The target was the bacterial large ribosomal subunit protein uL29: MKAKELAELTTAEIEQKLRSLKEELFNLRFQKATGQLENPARIRQVRKDIARVKTVLRERELGIERRRKG

The starting antibody Fv, with its heavy and light chains each numbered sequentially, was: VH: EVQLLESGGGLVQPGGSLRLSCAASGFTDEYVALSWVRQAPGKGLEWVSAIFVNFDSTYYADSVKGRFTISRDNSKNTLYLQMNSLRAEDTAVYYCAKQNMIEDDQVFWGQGTLVTVSS VL: DIQMTQSPSSLSASVGDRVTITCRASQSVDEELNWYQQKPGKAPKLLIYAASNLQSGVPSRFSGSGSGTDFTLTISSLQPEDFATYYCQQLVKIPFTFGQGTKVEIK

Structure prediction before any mutation:
Amino acid sequence: MKAKELAELTTAEIEQKLRSLKEELFNLRFQKATGQLENPARIRQVRKDIARVKTVLRERELGIERRRKG
Amino acid sequence: EVQLLESGGGLVQPGGSLRLSCAASGFTDEYVALSWVRQAPGKGLEWVSAIFVNFDSTYYADSVKGRFTISRDNSKNTLYLQMNSLRAEDTAVYYCAKQNMIEDDQVFWGQGTLVTVSS
Amino acid sequence: DIQMTQSPSSLSASVGDRVTITCRASQSVDEELNWYQQKPGKAPKLLIYAASNLQSGVPSRFSGSGSGTDFTLTISSLQPEDFATYYCQQLVKIPFTFGQGTKVEIK
């Protein structure tokens, strides 16, 4: 998930994407904990996407994104 | 603030039963594993059982399988441990714990409730 | 089951000493390992999560390192309030096992 794609979304849409990523991460960790996980690399990718989404949401909360680019 | 409070411990004879409760306040968490962890007197921590909230899937240590049942009641924000066929080796302080599986630093423990199994 | 083995089982140290506690897993737990401090009569307290991340409110003299099977908790300069028992726990695979504990006592 690229920062450019997130920049085009509303804050509400980014919040929904964060919820979907959290649900996926929980499912993956459950699969790993029970020996059912086929793609362990996906956990790392989802964690990275969650971190990026959280950073974008915090920047919008602080208004920092607009001042830096304007 | 999340607070966990265990109750239901006590003295029971071998072969007896007890039900432990863990009441949570401020409890709206998603994506958590709810657990019972016990500690025999002078001994270390032993994982006993867990439930993964979103799946309602339950898991048990081999030492308690078939004797203990974990469950929860969302309407009361309460986790339970039904303990049957109790043995002396089940004597321990029983903690409930909440591990957020998304936010790894969100880990909460209750104060524990003592279960003594003695003839 | 993943066995977690702590070393040493106990140690005696003086205030100001550097203390190192190790935890070894019987198979890889990646970085999904917590360290706890427990004082008598109290619930465990989270010190380190995901192998190396310091919990909010925990003094910076505590640090964690490692990944895979070998992990270390370090107290850089032991304080009187650090005399306690320390546990590691893996969170990769059910059952989520603990190490047997390391008791840190005053010399």

All structures and outcomes described here were computed from a structural model and remain unverified by measurement.

The first step mutated heavy asparagine 54 to tryptophan and heavy isoleucine 102 to glutamine, and the variant was predicted to bind far more weakly than the start. Heavy Trp54 lay against target Phe26, as the asparagine had. Heavy Ile102 had covered target Lys22, Leu25 and Phe26, whereas glutamine retained only Lys22. Losing this hydrophobic contact was a plausible cause, although the tryptophan may have contributed.

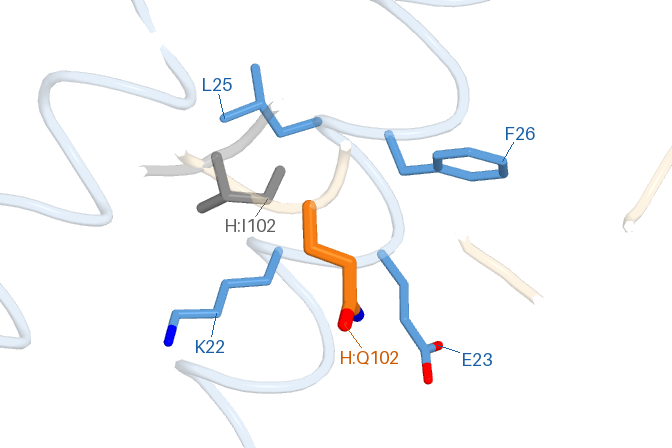
Heavy isoleucine 102 to glutamine, with the old side chain gray, the new one orange, and target Lys22, Glu23, Leu25 and Phe26 blue. Throughout, dashed lines are the polar contacts of just the one model drawn; the description keeps to bonds found in a majority of the models.

Mutating heavy phenylalanine 55 to asparagine and heavy tyrosine 59 to lysine in the starting design gave a predicted gain. Heavy Phe55 had rested on target Phe26, Asn27 and Phe30, while asparagine only grazed the two rings. Heavy Lys59 kept the contact with target Phe30 but not Thr34, and light Glu32 lost its salt bridge to target Arg47. These reduced contacts did not explain the gain. Both mutations were carried forward.

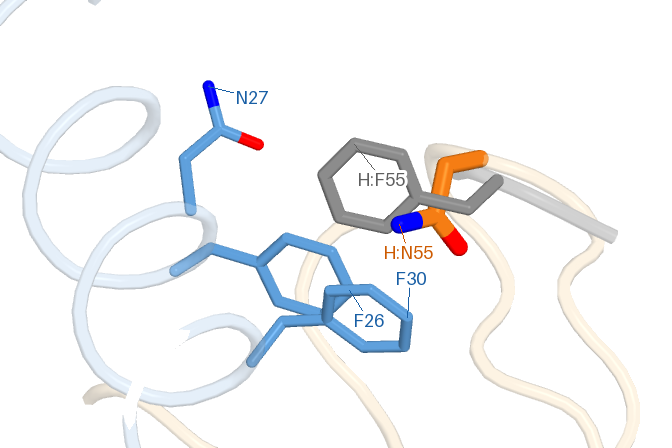
Heavy phenylalanine 55 to asparagine, beside target Phe26, Asn27 and Phe30.

The next step changed heavy tyrosine 31 to leucine and heavy asparagine 54 to leucine, and the result was predicted to bind more tightly. Heavy Leu31 preserved the tyrosine's contacts with target Lys22, Glu23 and Phe26 and added Arg19, while heavy Leu54 reached target Glu23 as well as Phe26. Leucine probably suited the nonpolar surface formed by the ring and the carbon stems of its charged neighbours. With both leucines, this became the best design so far.

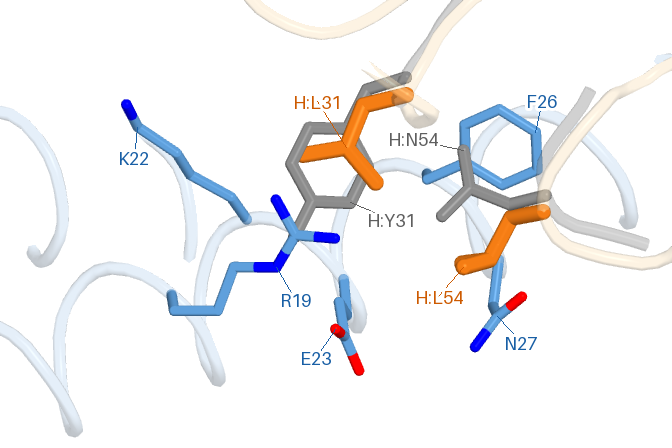
Heavy tyrosine 31 and asparagine 54, each to leucine, with target Arg19, Lys22, Glu23, Phe26 and Asn27.

On that background, heavy isoleucine 102 to valine with light glutamate 32 to aspartate left predicted binding essentially unchanged. Valine still covered target Lys22, Leu25 and Phe26. Light Asp32 kept the salt bridge to target Arg29 and exchanged Lys32 for Arg47 as its other partner. Both mutations conserved the side chain's chemistry, which probably explained their tolerance, but neither was retained.

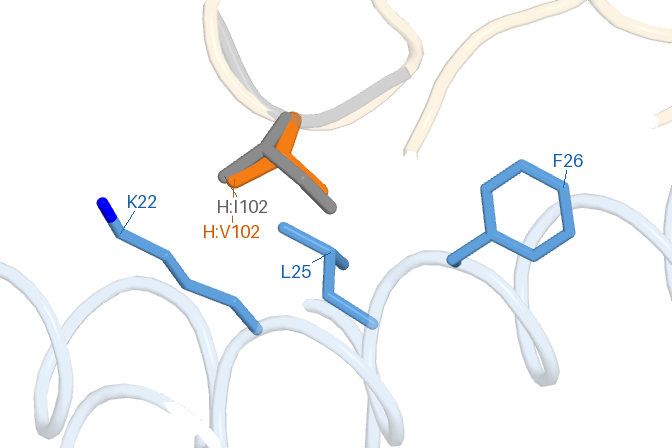
Heavy isoleucine 102 to valine, beside target Lys22, Leu25 and Phe26.

Light aspartate 30 to tyrosine and light isoleucine 94 to tyrosine together produced a large predicted loss. Light Tyr30 lay against target Lys32 but could not replace the aspartate's salt bridge. Light Tyr94 kept the backbone hydrogen bond to target Ala33 without the isoleucine's side-chain packing. Either the missing charge pair or the poorer fit could have been responsible.

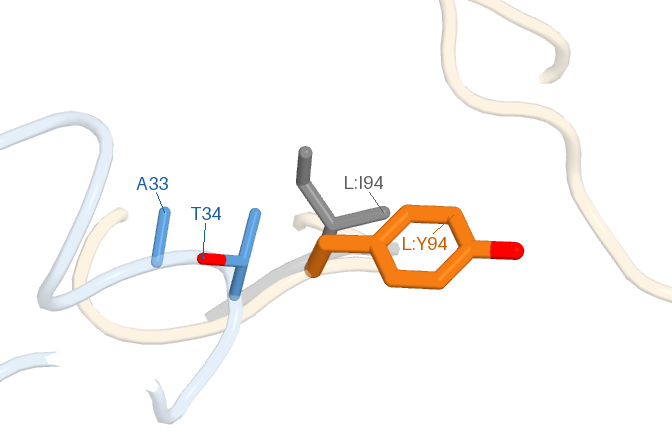
Light isoleucine 94 to tyrosine, near target Ala33 and Thr34.

At the same positions, light aspartate 30 to lysine and light isoleucine 94 to glutamate gave a variant predicted to bind far more weakly. It could not be placed reliably on the target, so its contacts were unknown. On chemical grounds, lysine would face the like charge of target Lys32, and glutamate would put a carboxylate where isoleucine had covered the methyl group of target Ala33.

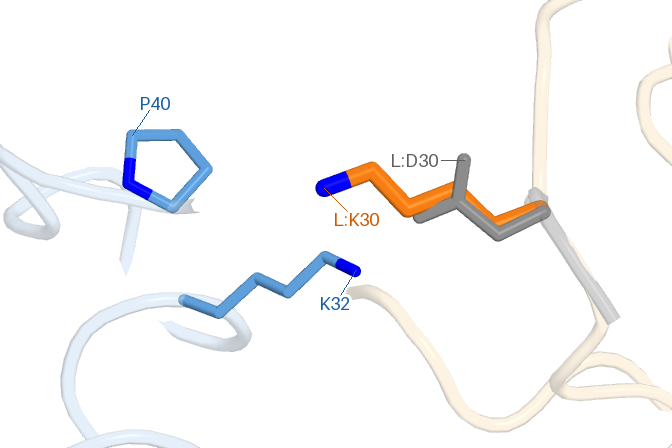
Light aspartate 30 to lysine, overlaid on the earlier design's pose, with target Lys32 and Pro40.

When heavy isoleucine 102 to lysine was paired with light isoleucine 94 to glutamate, the predicted loss was again large. No dependable binding geometry emerged. Both isoleucines had occupied nonpolar surfaces, at target Leu25 and Phe26 and at target Ala33 respectively, where burying a charge would presumably be costly.

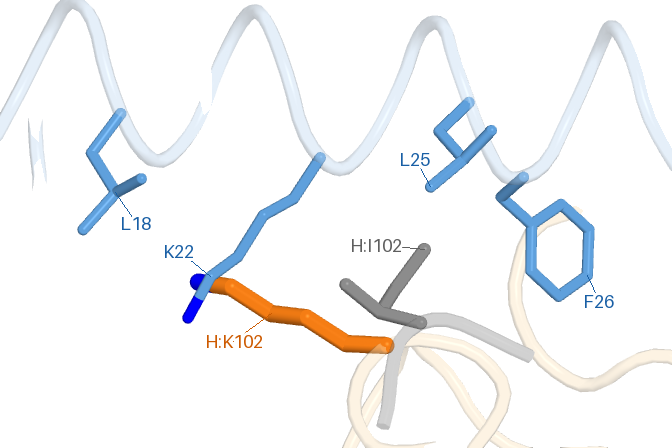
Heavy isoleucine 102 to lysine, overlaid on the earlier design's pose, with target Leu18, Lys22, Leu25 and Phe26.

Heavy leucine 31 to phenylalanine and heavy leucine 54 to phenylalanine were predicted to weaken binding. Heavy Phe31 kept target Lys22, Glu23 and Phe26 but lost Arg19, while heavy Phe54 met the same residues as the leucine. The salt bridge to target Arg29 passed from heavy Asp104 to heavy Asp105. Rigid rings may have fitted this stretch of helix less well than the smaller leucines.

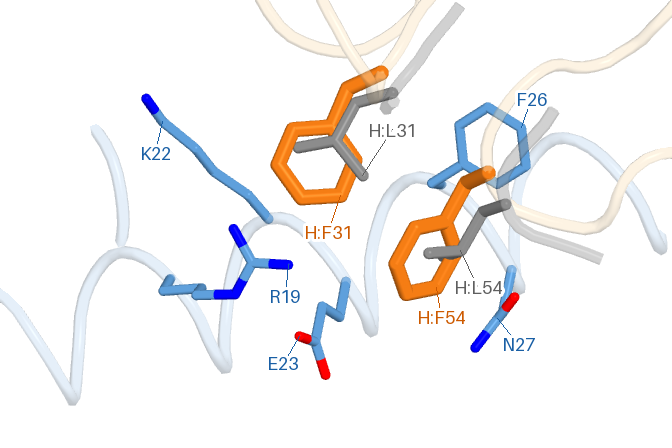
Heavy leucines 31 and 54, each to phenylalanine, with target Arg19, Lys22, Glu23, Phe26 and Asn27.

A step combining heavy glutamate 103 to asparagine with light phenylalanine 96 to serine made no appreciable difference to predicted binding. The glutamate's salt bridge to target Lys54 dwindled to a glancing contact, and serine did not maintain the ring's packing against target Ala33. Neither interaction therefore appeared essential, though the mutations were not adopted.

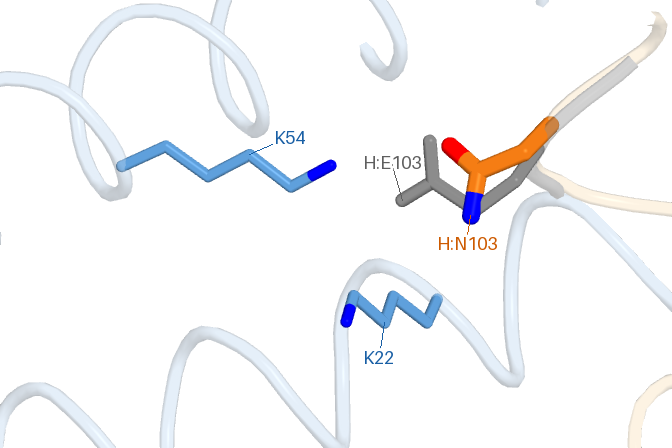
Heavy glutamate 103 to asparagine, near target Lys22 and Lys54.

With heavy valine 32 to leucine and heavy isoleucine 102 to asparagine, the antibody was predicted to bind much more weakly. Heavy residue 32 only brushed target Phe26 in either form. Heavy Asn102 lost Phe26 and merely skimmed target Lys22, Leu25 and Arg29, and heavy Leu54 parted from target Glu23. The likelier cause was the short polar amide, a poor substitute on a hydrophobic patch.

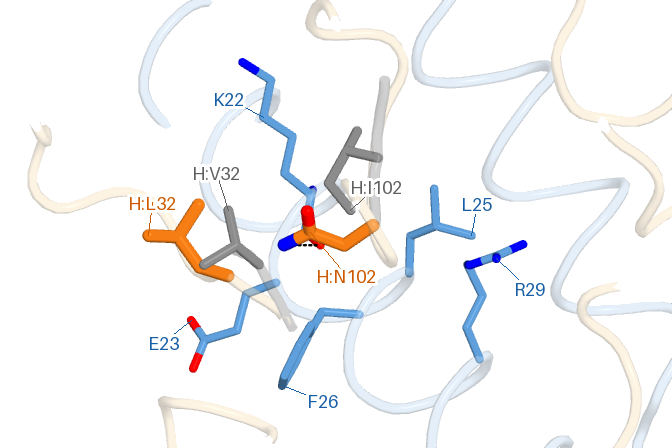
Heavy isoleucine 102 to asparagine and valine 32 to leucine, with target Lys22, Glu23, Leu25, Phe26 and Arg29.

Heavy serine 57 to glutamine and light lysine 93 to tryptophan yielded neither a predicted gain nor a loss. Glutamine met target Phe30 as serine had, and tryptophan settled against target Lys32, whereas the lysine had only grazed Ala33. Elsewhere, heavy Glu103 gained a salt bridge to target Lys22 and light Leu91 a backbone hydrogen bond to target Arg29, while light Phe96 left target Ala33. The added contacts brought no evident net benefit, and the variant was set aside.

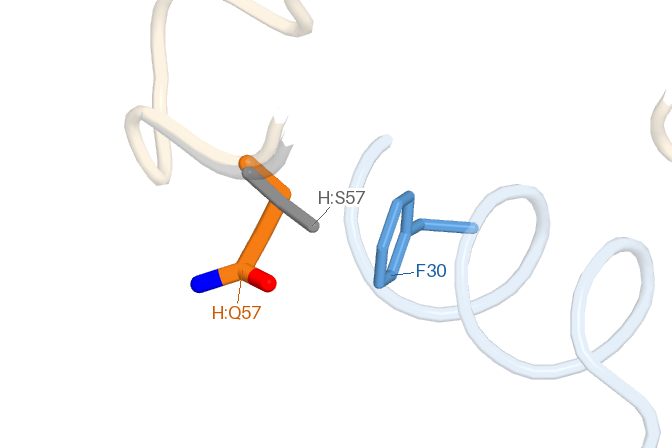
Heavy serine 57 to glutamine, beside target Phe30.

Mutation of heavy leucine 31 to phenylalanine and heavy phenylalanine 52 to valine led to a large predicted loss. Both positions kept their target partners, although heavy Lys59 lost target Phe30. Because heavy Phe31 had appeared in a milder loss earlier, suspicion fell on valine, which probably covered target Phe26 and Phe30 less fully than an aromatic ring. Its effect was not isolated.

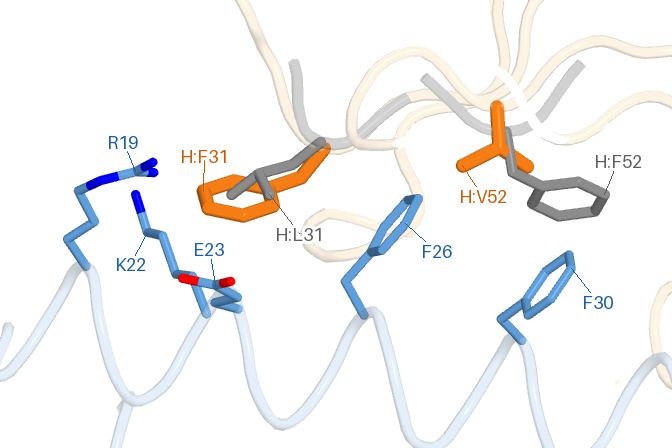
Heavy leucine 31 to phenylalanine and phenylalanine 52 to valine, with target Arg19, Lys22, Glu23, Phe26 and Phe30.

The variant carrying heavy leucine 54 to methionine and heavy methionine 101 to tyrosine was predicted to bind more weakly. Heavy Met54 still touched target Glu23 and Phe26, and heavy Tyr101 retained both the packing against target Phe26 and Arg29 and the backbone hydrogen bond to the latter. Heavy Asp104 lost its salt bridge to target Arg29 as heavy Asp29 gained one to target Arg19. The contacts offered no clear explanation.

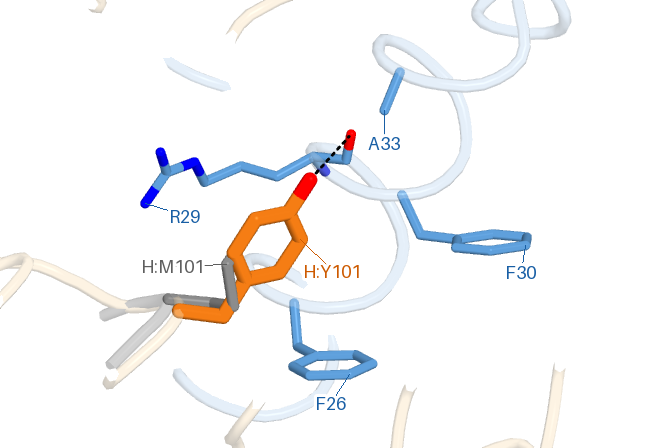
Heavy methionine 101 to tyrosine, with target Phe26, Arg29, Phe30 and Ala33.

Heavy leucine 54 to lysine, together with heavy asparagine 55 to tyrosine, caused a large predicted loss. Lysine added a salt bridge to target Glu23, tyrosine packed against target Phe26 and Phe30, and both formed hydrogen bonds to target Asn27. However, heavy Lys59 lost target Phe30, heavy Ile102 lost target Leu25, and target Arg29 switched from heavy Asp104 to Asp105. The new polar bonds may not have repaid the cost of shedding water and disturbing neighbouring packing.

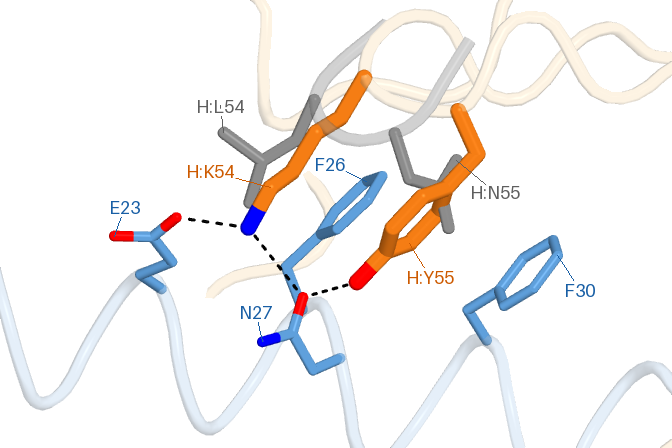
Heavy leucine 54 to lysine and asparagine 55 to tyrosine, with target Glu23, Phe26, Asn27 and Phe30.

Changing heavy aspartate 29 to tyrosine and heavy serine 57 to glycine resulted in a predicted loss. Heavy residue 29 had no stable target contact before or after. Glycine, lacking a side chain, scarcely reached target Phe30, which heavy Lys59 also left, so reduced coverage of that ring was a reasonable explanation.

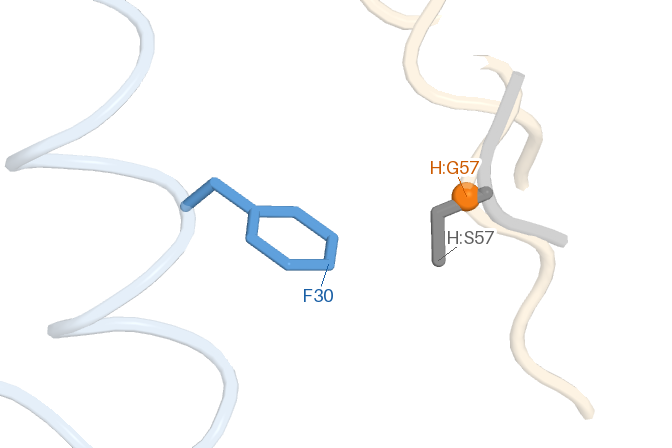
Heavy serine 57 to glycine, beside target Phe30.

After mutation of light lysine 93 to valine and light isoleucine 94 to methionine, the design was predicted to bind more weakly. Valine, like the lysine, made only marginal contact. Methionine preserved both the backbone hydrogen bond and the packing at target Ala33, while heavy Lys59 lost target Phe30. The branched isoleucine may have fitted better, but the local contacts did not establish this.

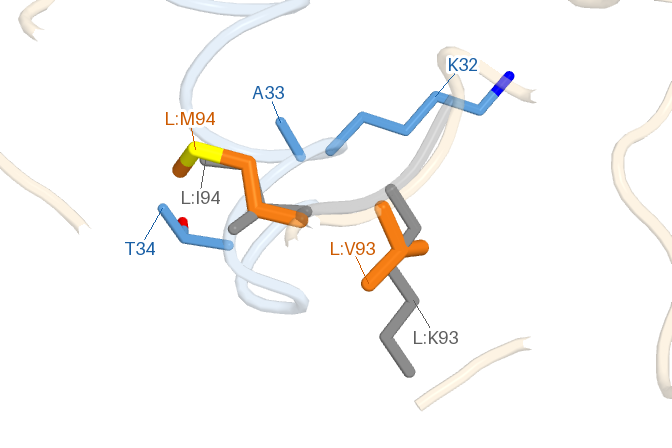
Light isoleucine 94 to methionine and lysine 93 to valine, with target Lys32, Ala33 and Thr34.

Heavy aspartate 29 to glutamate with heavy isoleucine 102 to serine gave a predicted loss. Heavy residue 29 still had no lasting partner, and serine kept target Lys22 while giving up Leu25 and Phe26. New polar contacts, including a salt bridge from heavy Glu103 to target Lys22, apparently did not make up for the hydrophobic packing.

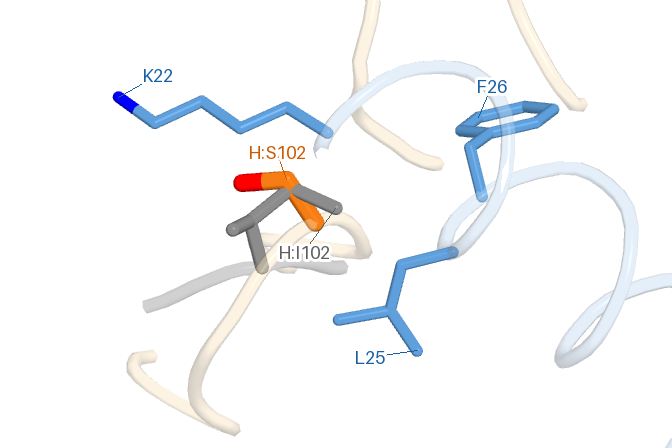
Heavy isoleucine 102 to serine, beside target Lys22, Leu25 and Phe26.

Heavy methionine 101 to aspartate and heavy isoleucine 102 to glutamine produced a variant predicted to bind far more weakly than the best design so far. Aspartate stayed against target Phe26 and Arg29, with a salt bridge to the arginine replacing the backbone hydrogen bond. Glutamine only brushed target Lys22 and Arg29, leaving Leu25 and Phe26. Making both loop residues polar probably deprived this patch of much of its nonpolar cover.

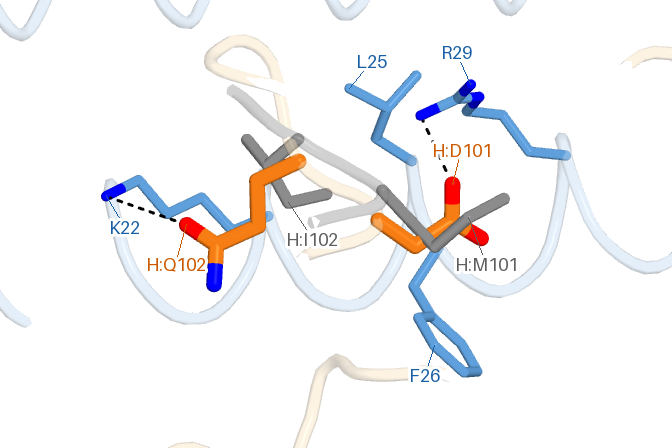
Heavy methionine 101 to aspartate and isoleucine 102 to glutamine, with target Lys22, Leu25, Phe26 and Arg29.

The best design overall came from the third step and carried four heavy-chain mutations: tyrosine 31 to leucine, asparagine 54 to leucine, phenylalanine 55 to asparagine and tyrosine 59 to lysine. It was predicted to bind far more tightly than the start, with a confidently modelled interface. Its sequence was: VH: EVQLLESGGGLVQPGGSLRLSCAASGFTDELVALSWVRQAPGKGLEWVSAIFVLNDSTKYADSVKGRFTISRDNSKNTLYLQMNSLRAEDTAVYYCAKQNMIEDDQVFWGQGTLVTVSS VL: DIQMTQSPSSLSASVGDRVTITCRASQSVDEELNWYQQKPGKAPKLLIYAASNLQSGVPSRFSGSGSGTDFTLTISSLQPEDFATYYCQQLVKIPFTFGQGTKVEIK

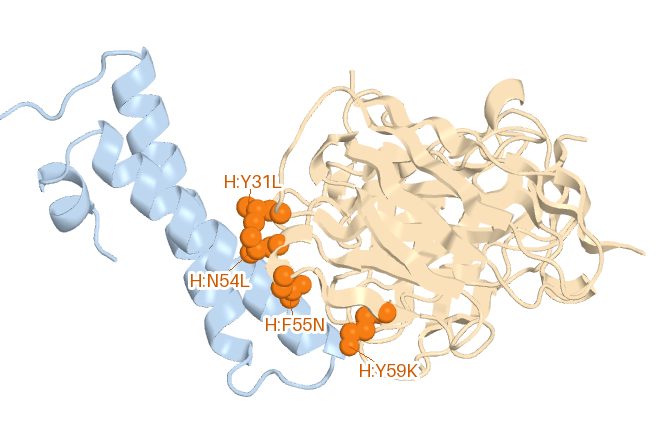
The whole final complex, with the target pale blue, the binder pale orange and the side chains that differ from the start as orange spheres.

Taken together, the predictions favored a binder that covered the target's helical face around Leu25, Phe26 and Phe30 with well-fitting hydrophobic side chains. On the heavy chain, this meant leucine at 31 and 54, phenylalanine at 52, methionine at 101, and isoleucine or valine at 102. Near target Phe30, they favored heavy Asn55 with Lys59 over the original aromatic pair, and serine or glutamine at heavy 57. Light Ile94 supplied packing and a backbone hydrogen bond at target Ala33, while acidic residues at heavy 104 and light 30 and 32 complemented target Arg29 and Lys32. Heavy Glu103 and light Phe96 appeared replaceable.

The predictions disfavored polar or charged residues at heavy 102, aromatic rings at heavy 31, 54 and 55, a smaller side chain at heavy 52, and replacement of light Asp30 or Ile94. Since mutations always came in pairs, these single-position preferences remained inferences. Across the steps, extra salt bridges and hydrogen bonds brought no predicted gain when the hydrophobic packing on target Leu25 and Phe26 was disturbed.